The target was the methyl-viologen-reducing hydrogenase delta subunit from Bacillota.

Target sequence: MNNQNSFEPKLVVFCCENSGLLAAEQAGKMQLCYPDRVDLIKLPCAGKIDVIYFLKALEKGADGAILLACHQENCRFLKGNSRAGQRVVQVKKMLKEIGIEEERVGIYYIAGNMGHEFVEIVRGMYDKLREMGPNPGKVIK

Starting nanobody (VHH), numbered sequentially along the chain: QVQLQESGGGLVQPGGSLRLSCAASGSVSGILVEGWYRQPPGKQREWVATIYKNGEIYYADSVKGRFAISRDNAKNTVYLQMNDLKPEDTAVYYCNAWQIGVFSWGQGTQVTVSS

Predicted structure:
């Protein structure tokens, strides 16, 4: 590996099928651009997110991981959305405890028709990761 | 506990060079990642360079080709060689070290690049 590599963040985006994934599909139809190192992972609903999914993403070398979920007021499965928010809070606490920036994970609420907002969230997070630098936790592996 | 002490900051003309040092003491055997950050006036702290224990090195785009991070394991010291300095490099520079469970930060050293 070249010791003077340019840093290009790797971002994992967990997408709720009924919101974030649809917004991503709309962004694609609108031919909107976002960085290549963004991996989209489909979830049937935000309630299927688990703390371990965020931790495994970071362990495998992602620099950040976010969940795109239904807006809380519009979520068909209200408990699922609430649980997802609580799980992201728990991940942030665990990151802080191991000395990793809690801002590397997050949850955003988005409707399926919000393709532009999808790109703004993803690009904004990507830029934040460039300023934070590489995930120190990847060295464990 | 790891304690970090930066040195080498100062005032320099554009195009000049400085070498920052970050000496680590205390429980240094657990350090896995070290790096440099900077806080420009009125802005948030931003990442500059990282060196991993396995020798991997990364730089922010704004400093790549001008700055070089290195580590002297015998002295438990990390360096940041800064060449071709520009006014936008003016900042307080902080080093840090990551161990499982905690980042340790130095107190910062001022670098000012001005005519």

All structures and binding outcomes here were computed predictions, not laboratory measurements.

## Step 1: Tyr58→Glu

Checked in silico, Tyr58→Glu looked like a downgrade from the starting design, the first incumbent. The CDR2 tyrosine had rested against the target's Asn5, Phe7 and Pro134, while the glutamate variant could not be placed reliably. A broad ring probably suited this largely nonpolar patch better than a carboxylate.

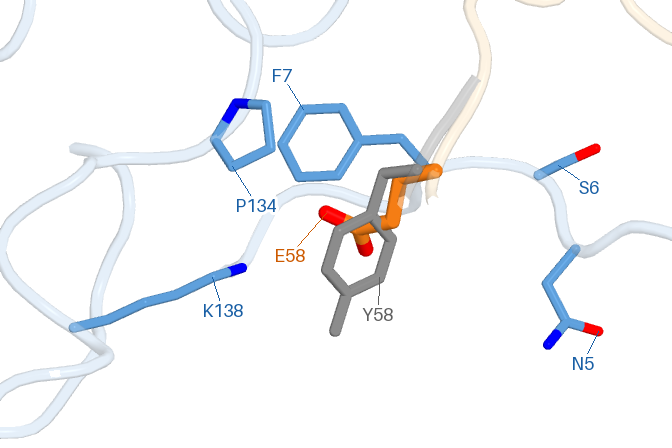
Tyr58→Glu near target Asn5, Phe7 and Pro134, with the old side chain in gray, the new one in orange and target residues in blue. In every panel, a dashed line is a polar contact in that particular model; some don't hold up in repeat predictions, and the text doesn't count them.

## Step 2: Tyrosines in CDR2 and CDR3

The Thr50→Tyr/Gly101→Tyr/Phe103→Tyr mutant looked like a setback in the prediction. In the incumbent, Thr50 touched target Pro134, Gly101 made a backbone-to-backbone hydrogen bond with target Ile98, and Phe103 lay on target Gly99 and Pro136. The mutant had no dependable binding geometry. Added bulk may have crowded the interface, but no single edit could be blamed.

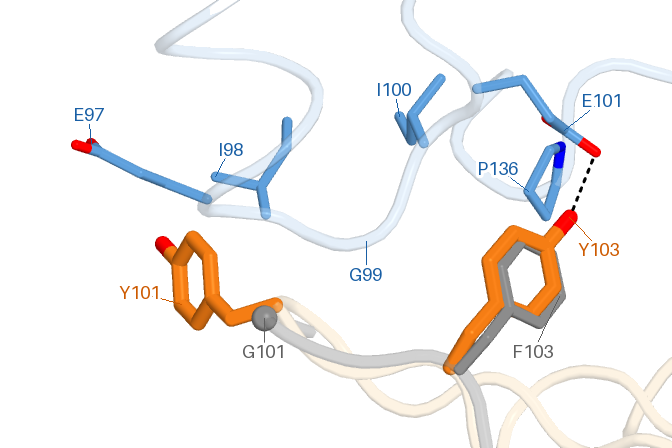
Phe103→Tyr and Gly101→Tyr beside target Ile98, Gly99 and Pro136.

## Step 3: Tyr58→Ser

Upon Tyr58→Ser, the complex was predicted to form less readily, and its arrangement became uncertain. Serine kept a hydroxyl but gave up the ring that had covered target Phe7 and Pro134. Since a neutral replacement also lost ground, missing surface seemed a likelier common cause than glutamate's charge alone.

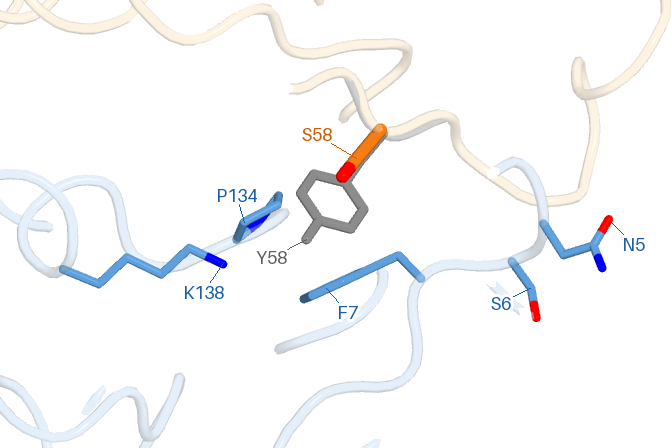
Tyr58→Ser with target Asn5, Phe7 and Pro134.

## Step 4: Positions 55, 57 and 98

In the model, Gly55→Asn/Ile57→Leu/Trp98→Val appeared to leave the nanobody worse at binding. In CDR2, Gly55 had made no lasting contact and Ile57 had touched target Asn3. Trp98 in CDR3 had hydrogen-bonded to the target backbone at Ile98 and Gly99 and nestled against target Gly99, Ile100, Pro136, Gly137 and Ile140. Valine lacks the indole's reach and its NH donor, which made that edit the natural suspect, though it was not isolated and no trustworthy pose emerged.

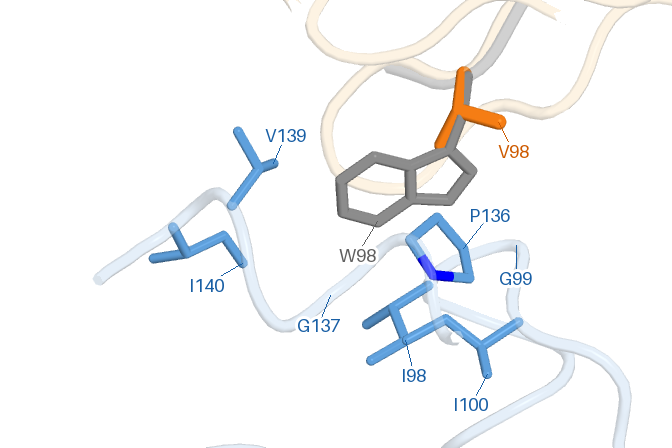
Trp98→Val, laid onto the incumbent's pose, among target Ile98, Gly99, Ile100 and Pro136.

## Step 5: Ile100→Thr

For the binder carrying Ile100→Thr, predicted association was disfavored relative to the incumbent. This CDR3 isoleucine had leaned on target Ile140. Threonine is smaller and more polar, so it plausibly weakened a hydrophobic contact, although the variant's placement was too uncertain to show this.

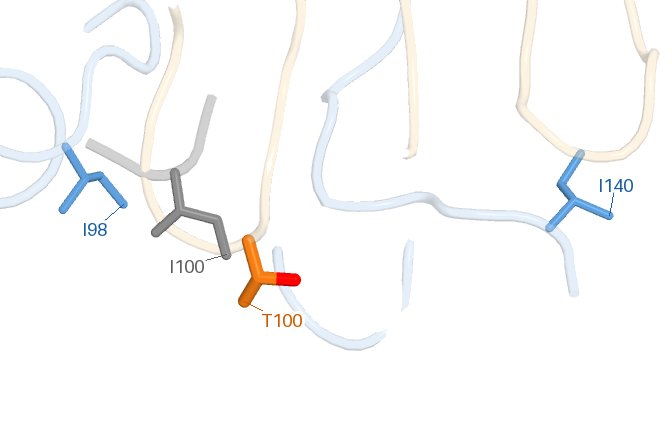
The binder's Ile100→Thr near target Ile98 and Ile140.

## Step 6: Leu32→Val

The sequence containing Leu32→Val was predicted to bind more loosely. Leu32 in CDR1 had reached target Val139, and the model found no convincing fit after the edit. Valine is also nonpolar but shorter, suggesting that reach or shape mattered here.

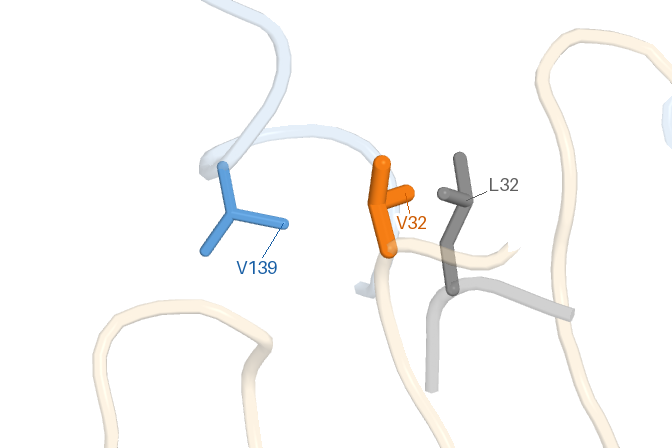
Leu32→Val opposite target Val139.

## Step 7: Gly101→Ile

Gly101→Ile looked like a downgrade when checked in silico. The glycine had paired its backbone with that of target Ile98, a helix residue. Isoleucine branches close to the main chain and may have disturbed this part of CDR3, but there was no reliable complex in which to confirm that.

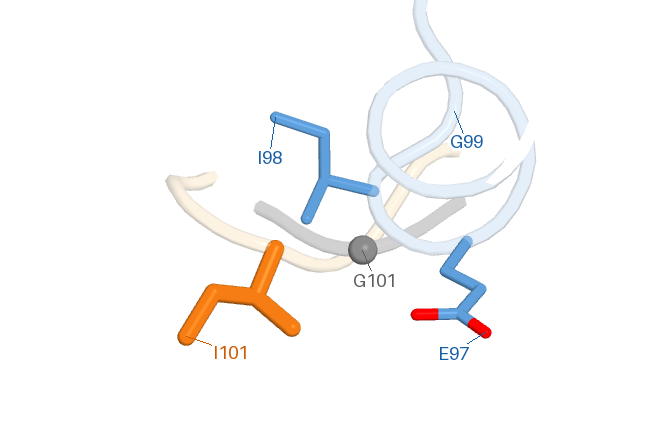
Gly101→Ile alongside target Glu97, Ile98 and Gly99.

## Step 8: Positions 32, 58 and 59

As modelled, the Leu32→Trp/Tyr58→Thr/Tyr59→Thr mutant looked like a move backward. It put a bulky ring where leucine had met target Val139, removed the ring over target Phe7 and Pro134, and shortened the side chain that had touched target Gln4. Its docking was unresolved. The loss agreed with the earlier edits at binder position 58, though any of the changes could have contributed.

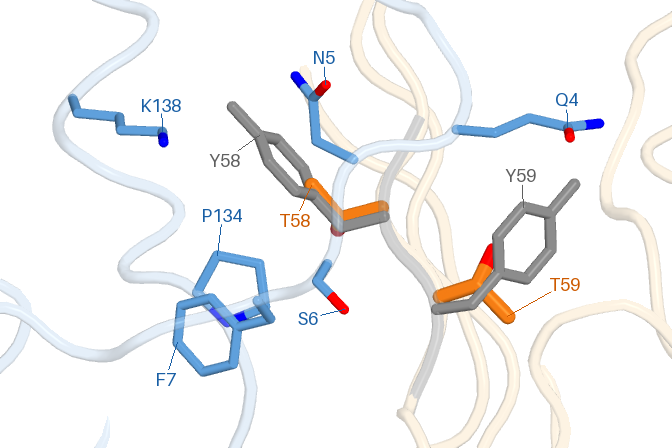
Tyr58→Thr and Tyr59→Thr, laid onto the incumbent's pose, near target Gln4, Phe7 and Pro134.

## Step 9: Positions 59, 101 and 103

Upon Tyr59→Ser/Gly101→Arg/Phe103→Met, the complex was predicted to form far more readily, and this design became the incumbent. Ser59 only grazed target Gln4 and Asn5, whereas tyrosine had sat against Gln4. Arg101 lay against target Ile98 in place of glycine's backbone hydrogen bond, and Met103 kept the contact with target Gly99 but not Pro136.

Elsewhere, framework Trp47 and Lys64 lost their hydrogen bonds to the target backbone at Glu131 and Gln4, respectively, and Trp98 no longer pressed on target Gly99. These changes, mostly losses, did not explain so large a gain. Flexible methionine may have fitted the target's loops more easily than a rigid ring, but the edits were not separated here.

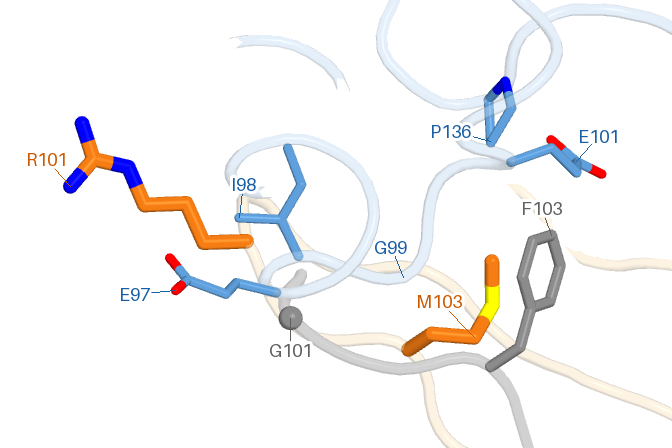
Phe103→Met and Gly101→Arg with target Ile98, Gly99 and Pro136.

## Step 10: Positions 54, 58 and 101

In the model, Asn54→Gln/Tyr58→Phe/Arg101→Lys appeared to leave the nanobody a poorer binder than the new incumbent. Asn54 in CDR2 had touched target Ile140, while glutamine found no steady partner and binder Ile100 picked up that residue instead. Phe58 retained target Asn5, Phe7 and Pro134, and Lys101 stayed on target Ile98. The lost Asn54 contact was the most visible cost, but the missing tyrosine hydroxyl or arginine guanidinium could also have mattered.

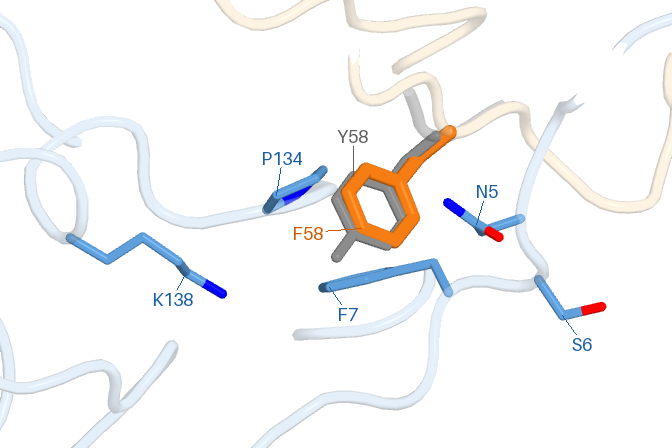
Tyr58→Phe beside target Asn5, Phe7 and Pro134.

## Step 11: Charges at 52, 58 and 103

With Tyr52→Asp/Tyr58→Glu/Met103→Arg, computed association was less favorable than for the incumbent. Tyr52 in CDR2 had contacted target Pro134, Lys138 and Ile140 and hydrogen-bonded to the backbone of target Asn135; aspartate touched only target Val139. Glu58 kept target Pro134 and formed a salt bridge with Lys138, but let go of Asn5 and Phe7. Arg103 hydrogen-bonded to the backbone of target Gly99 and made a salt bridge with target Glu101.

Binder Thr50 also came away from target Pro134, while binder Trp47, Lys64 and Ile100 gained contacts. Exposed salt bridges compete with water, and these probably could not repay the lost aromatic packing.

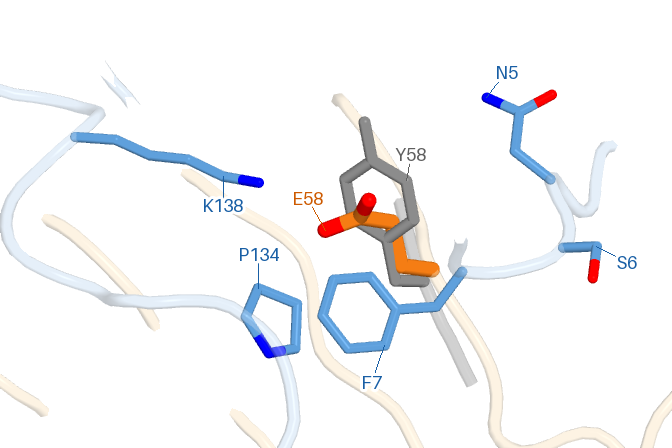
Tyr58→Glu with target Phe7, Pro134 and Lys138.

## Step 12: Arg101→Gly

The sequence containing Arg101→Gly was predicted to bind about as tightly as the incumbent, which kept its arginine. Glycine recovered its backbone hydrogen bond with target Ile98. Binder Tyr37, Trp47 and Ile57 gained hydrogen bonds to target Met132, Glu131 and Asn5, respectively, while Met103 slipped off target Gly99. This reversion suggested that arginine was dispensable and that the gain in step 9 came from Ser59, Met103 or both.

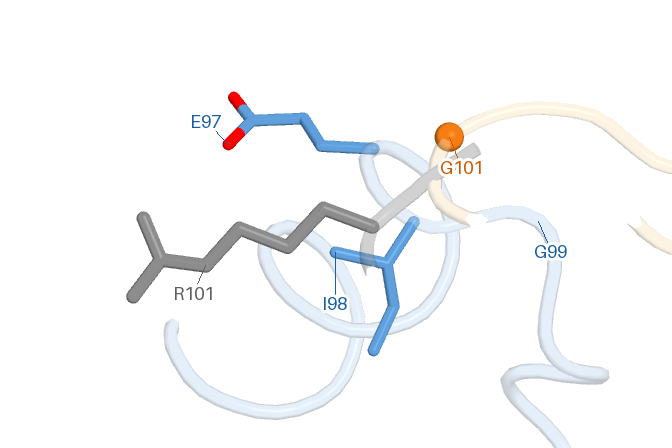
Arg101→Gly next to target Glu97, Ile98 and Gly99.

## Step 13: Positions 58, 59 and 103

Checked in silico, Tyr58→Trp/Ser59→His/Met103→Ser looked like a downgrade. Trp58 met target Ser6 and Phe7 but lost Asn5 and Pro134. His59 merely brushed target Asn3, Ser103 remained on target Gly99, and Lys64 regained its hold on target Gln4. The larger ring may have been the wrong shape to bridge Phe7 and Pro134, although the other edits offered competing explanations.

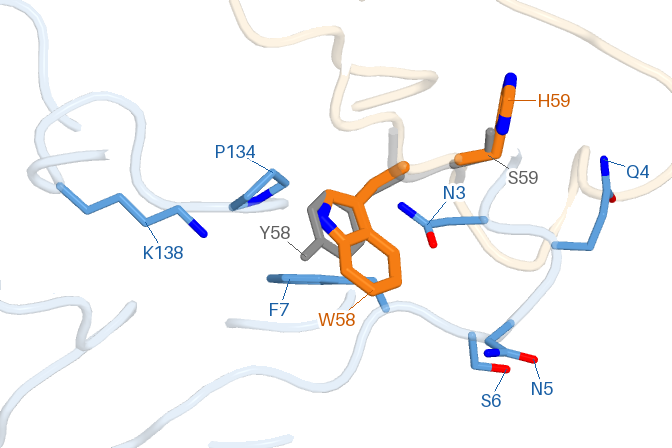
Tyr58→Trp and Ser59→His near target Asn3, Ser6, Phe7 and Pro134.

## Step 14: Met103→Tyr

The Met103→Tyr mutant looked like a large setback in the prediction. Tyrosine kept the contact with target Gly99 and added Pro136, and the backbone of binder Ile57 gained a hydrogen bond to target Asn5, so the contacts did not account for the drop. The starting phenylalanine had touched the same target residues. An aromatic ring here may therefore have carried a cost, which would also fit step 9.

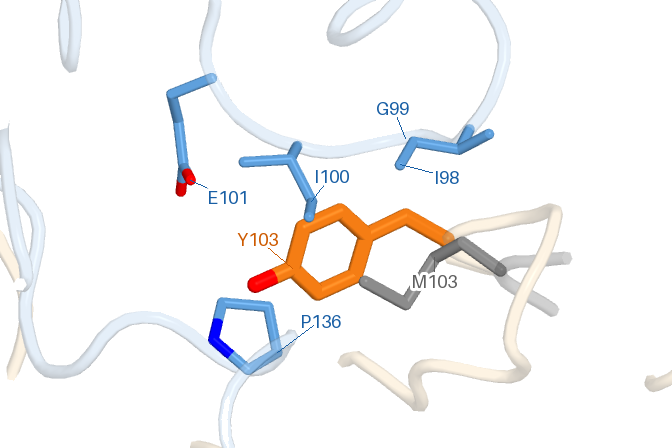
Met103→Tyr beside target Gly99, Glu101 and Pro136.

## Step 15: Val33→Phe

Upon Val33→Phe, the complex was predicted to form far less readily. Val33 in CDR1 had sat against target Pro136, and the variant could not be positioned with confidence. The space beside that rigid proline was probably too small for a phenyl ring.

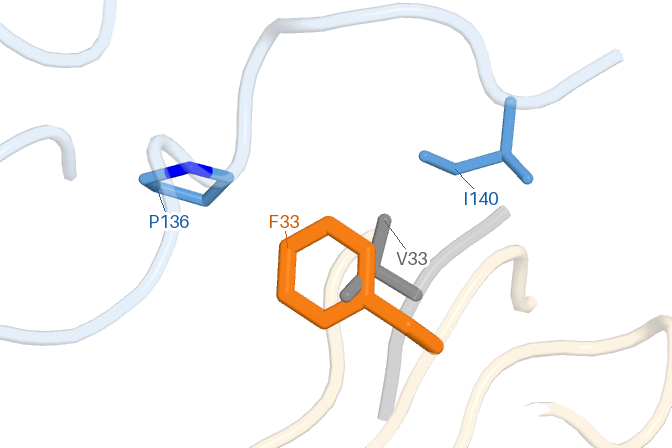
Val33→Phe near target Pro136 and Ile140.

## Step 16: Aromatics at 56, 98 and 101

In the model, Glu56→Tyr/Trp98→Phe/Arg101→Trp appeared to leave the nanobody far worse at binding, with no credible pose. Glu56 had lacked a stable partner, and Arg101 had rested on target Ile98. Trp98 had hydrogen-bonded to that residue's backbone while covering target Ile100, Pro136 and Gly137. A phenylalanine side chain cannot donate such a bond, a plausible cause that could not be separated from the bulk added elsewhere.

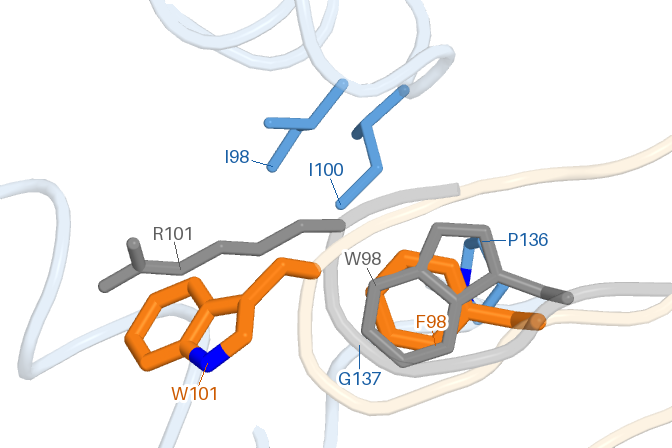
Trp98→Phe and Arg101→Trp among target Ile98, Ile100, Pro136 and Gly137.

## Step 17: Val33→Thr

For the binder carrying Val33→Thr, predicted association was favored over the incumbent, and the edit was kept. Threonine preserved valine's packing against target Pro136 and added a hydrogen bond to that residue's backbone. Binder Lys64 also gained contact with target Ser6. Swapping a methyl for a hydroxyl at nearly constant size probably satisfied the proline's carbonyl without the crowding suspected for phenylalanine.

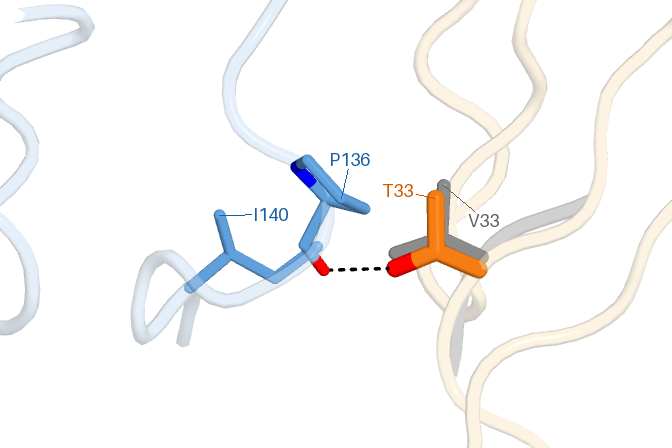
Val33→Thr near target Pro136 and Ile140.

## The final design

The best design carried Val33→Thr/Tyr59→Ser/Gly101→Arg/Phe103→Met. It was predicted to bind far better than the start, with moderate confidence in the modelled interface.

Final sequence: QVQLQESGGGLVQPGGSLRLSCAASGSVSGILTEGWYRQPPGKQREWVATIYKNGEIYSADSVKGRFAISRDNAKNTVYLQMNDLKPEDTAVYYCNAWQIRVMSWGQGTQVTVSS

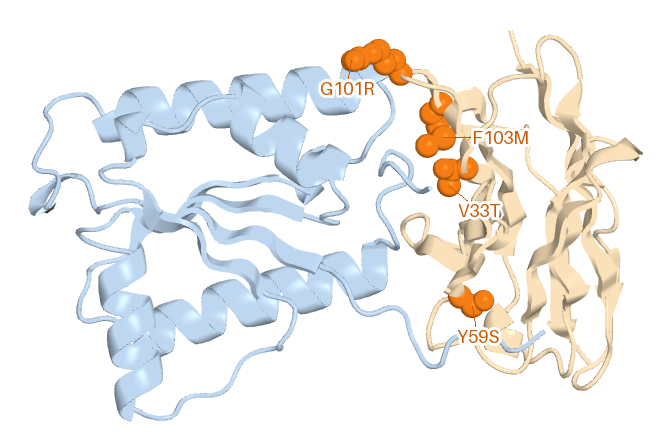
The whole final complex, with the target in pale blue, the binder in pale orange and side chains that differ from the start as orange spheres.

## What the predictions favored

The predictions favored a binder that covered the target loop around Pro134 and Pro136 and offered hydrogen bonds to the target backbone. Binder Thr33, Tyr52 and Trp98 combined packing with such bonds, to target Pro136, Asn135 and Ile98, respectively. Tyr58 and framework Trp47 both spanned target Phe7 and Pro134, while framework Asp61 formed a salt bridge with target Arg130. Trp47 and Asp61 were never edited, and Tyr52 and Trp98 changed only alongside other residues, so the case for keeping them rested largely on their contacts.

Single edits favored a small hydrogen-bond donor at binder position 33, tyrosine over serine or glutamate at 58, and flexible methionine over tyrosine at 103. Position 101 accepted glycine or arginine. In the starting design, the nonpolar Leu32 and Ile100 of the binder did better than shorter replacements.

The predictions argued against aromatic rings at 33 and 103, isoleucine at 101, and trading the tyrosines at 52 and 58 for charges. Extra contacts alone, even salt bridges, were a poor guide to predicted binding.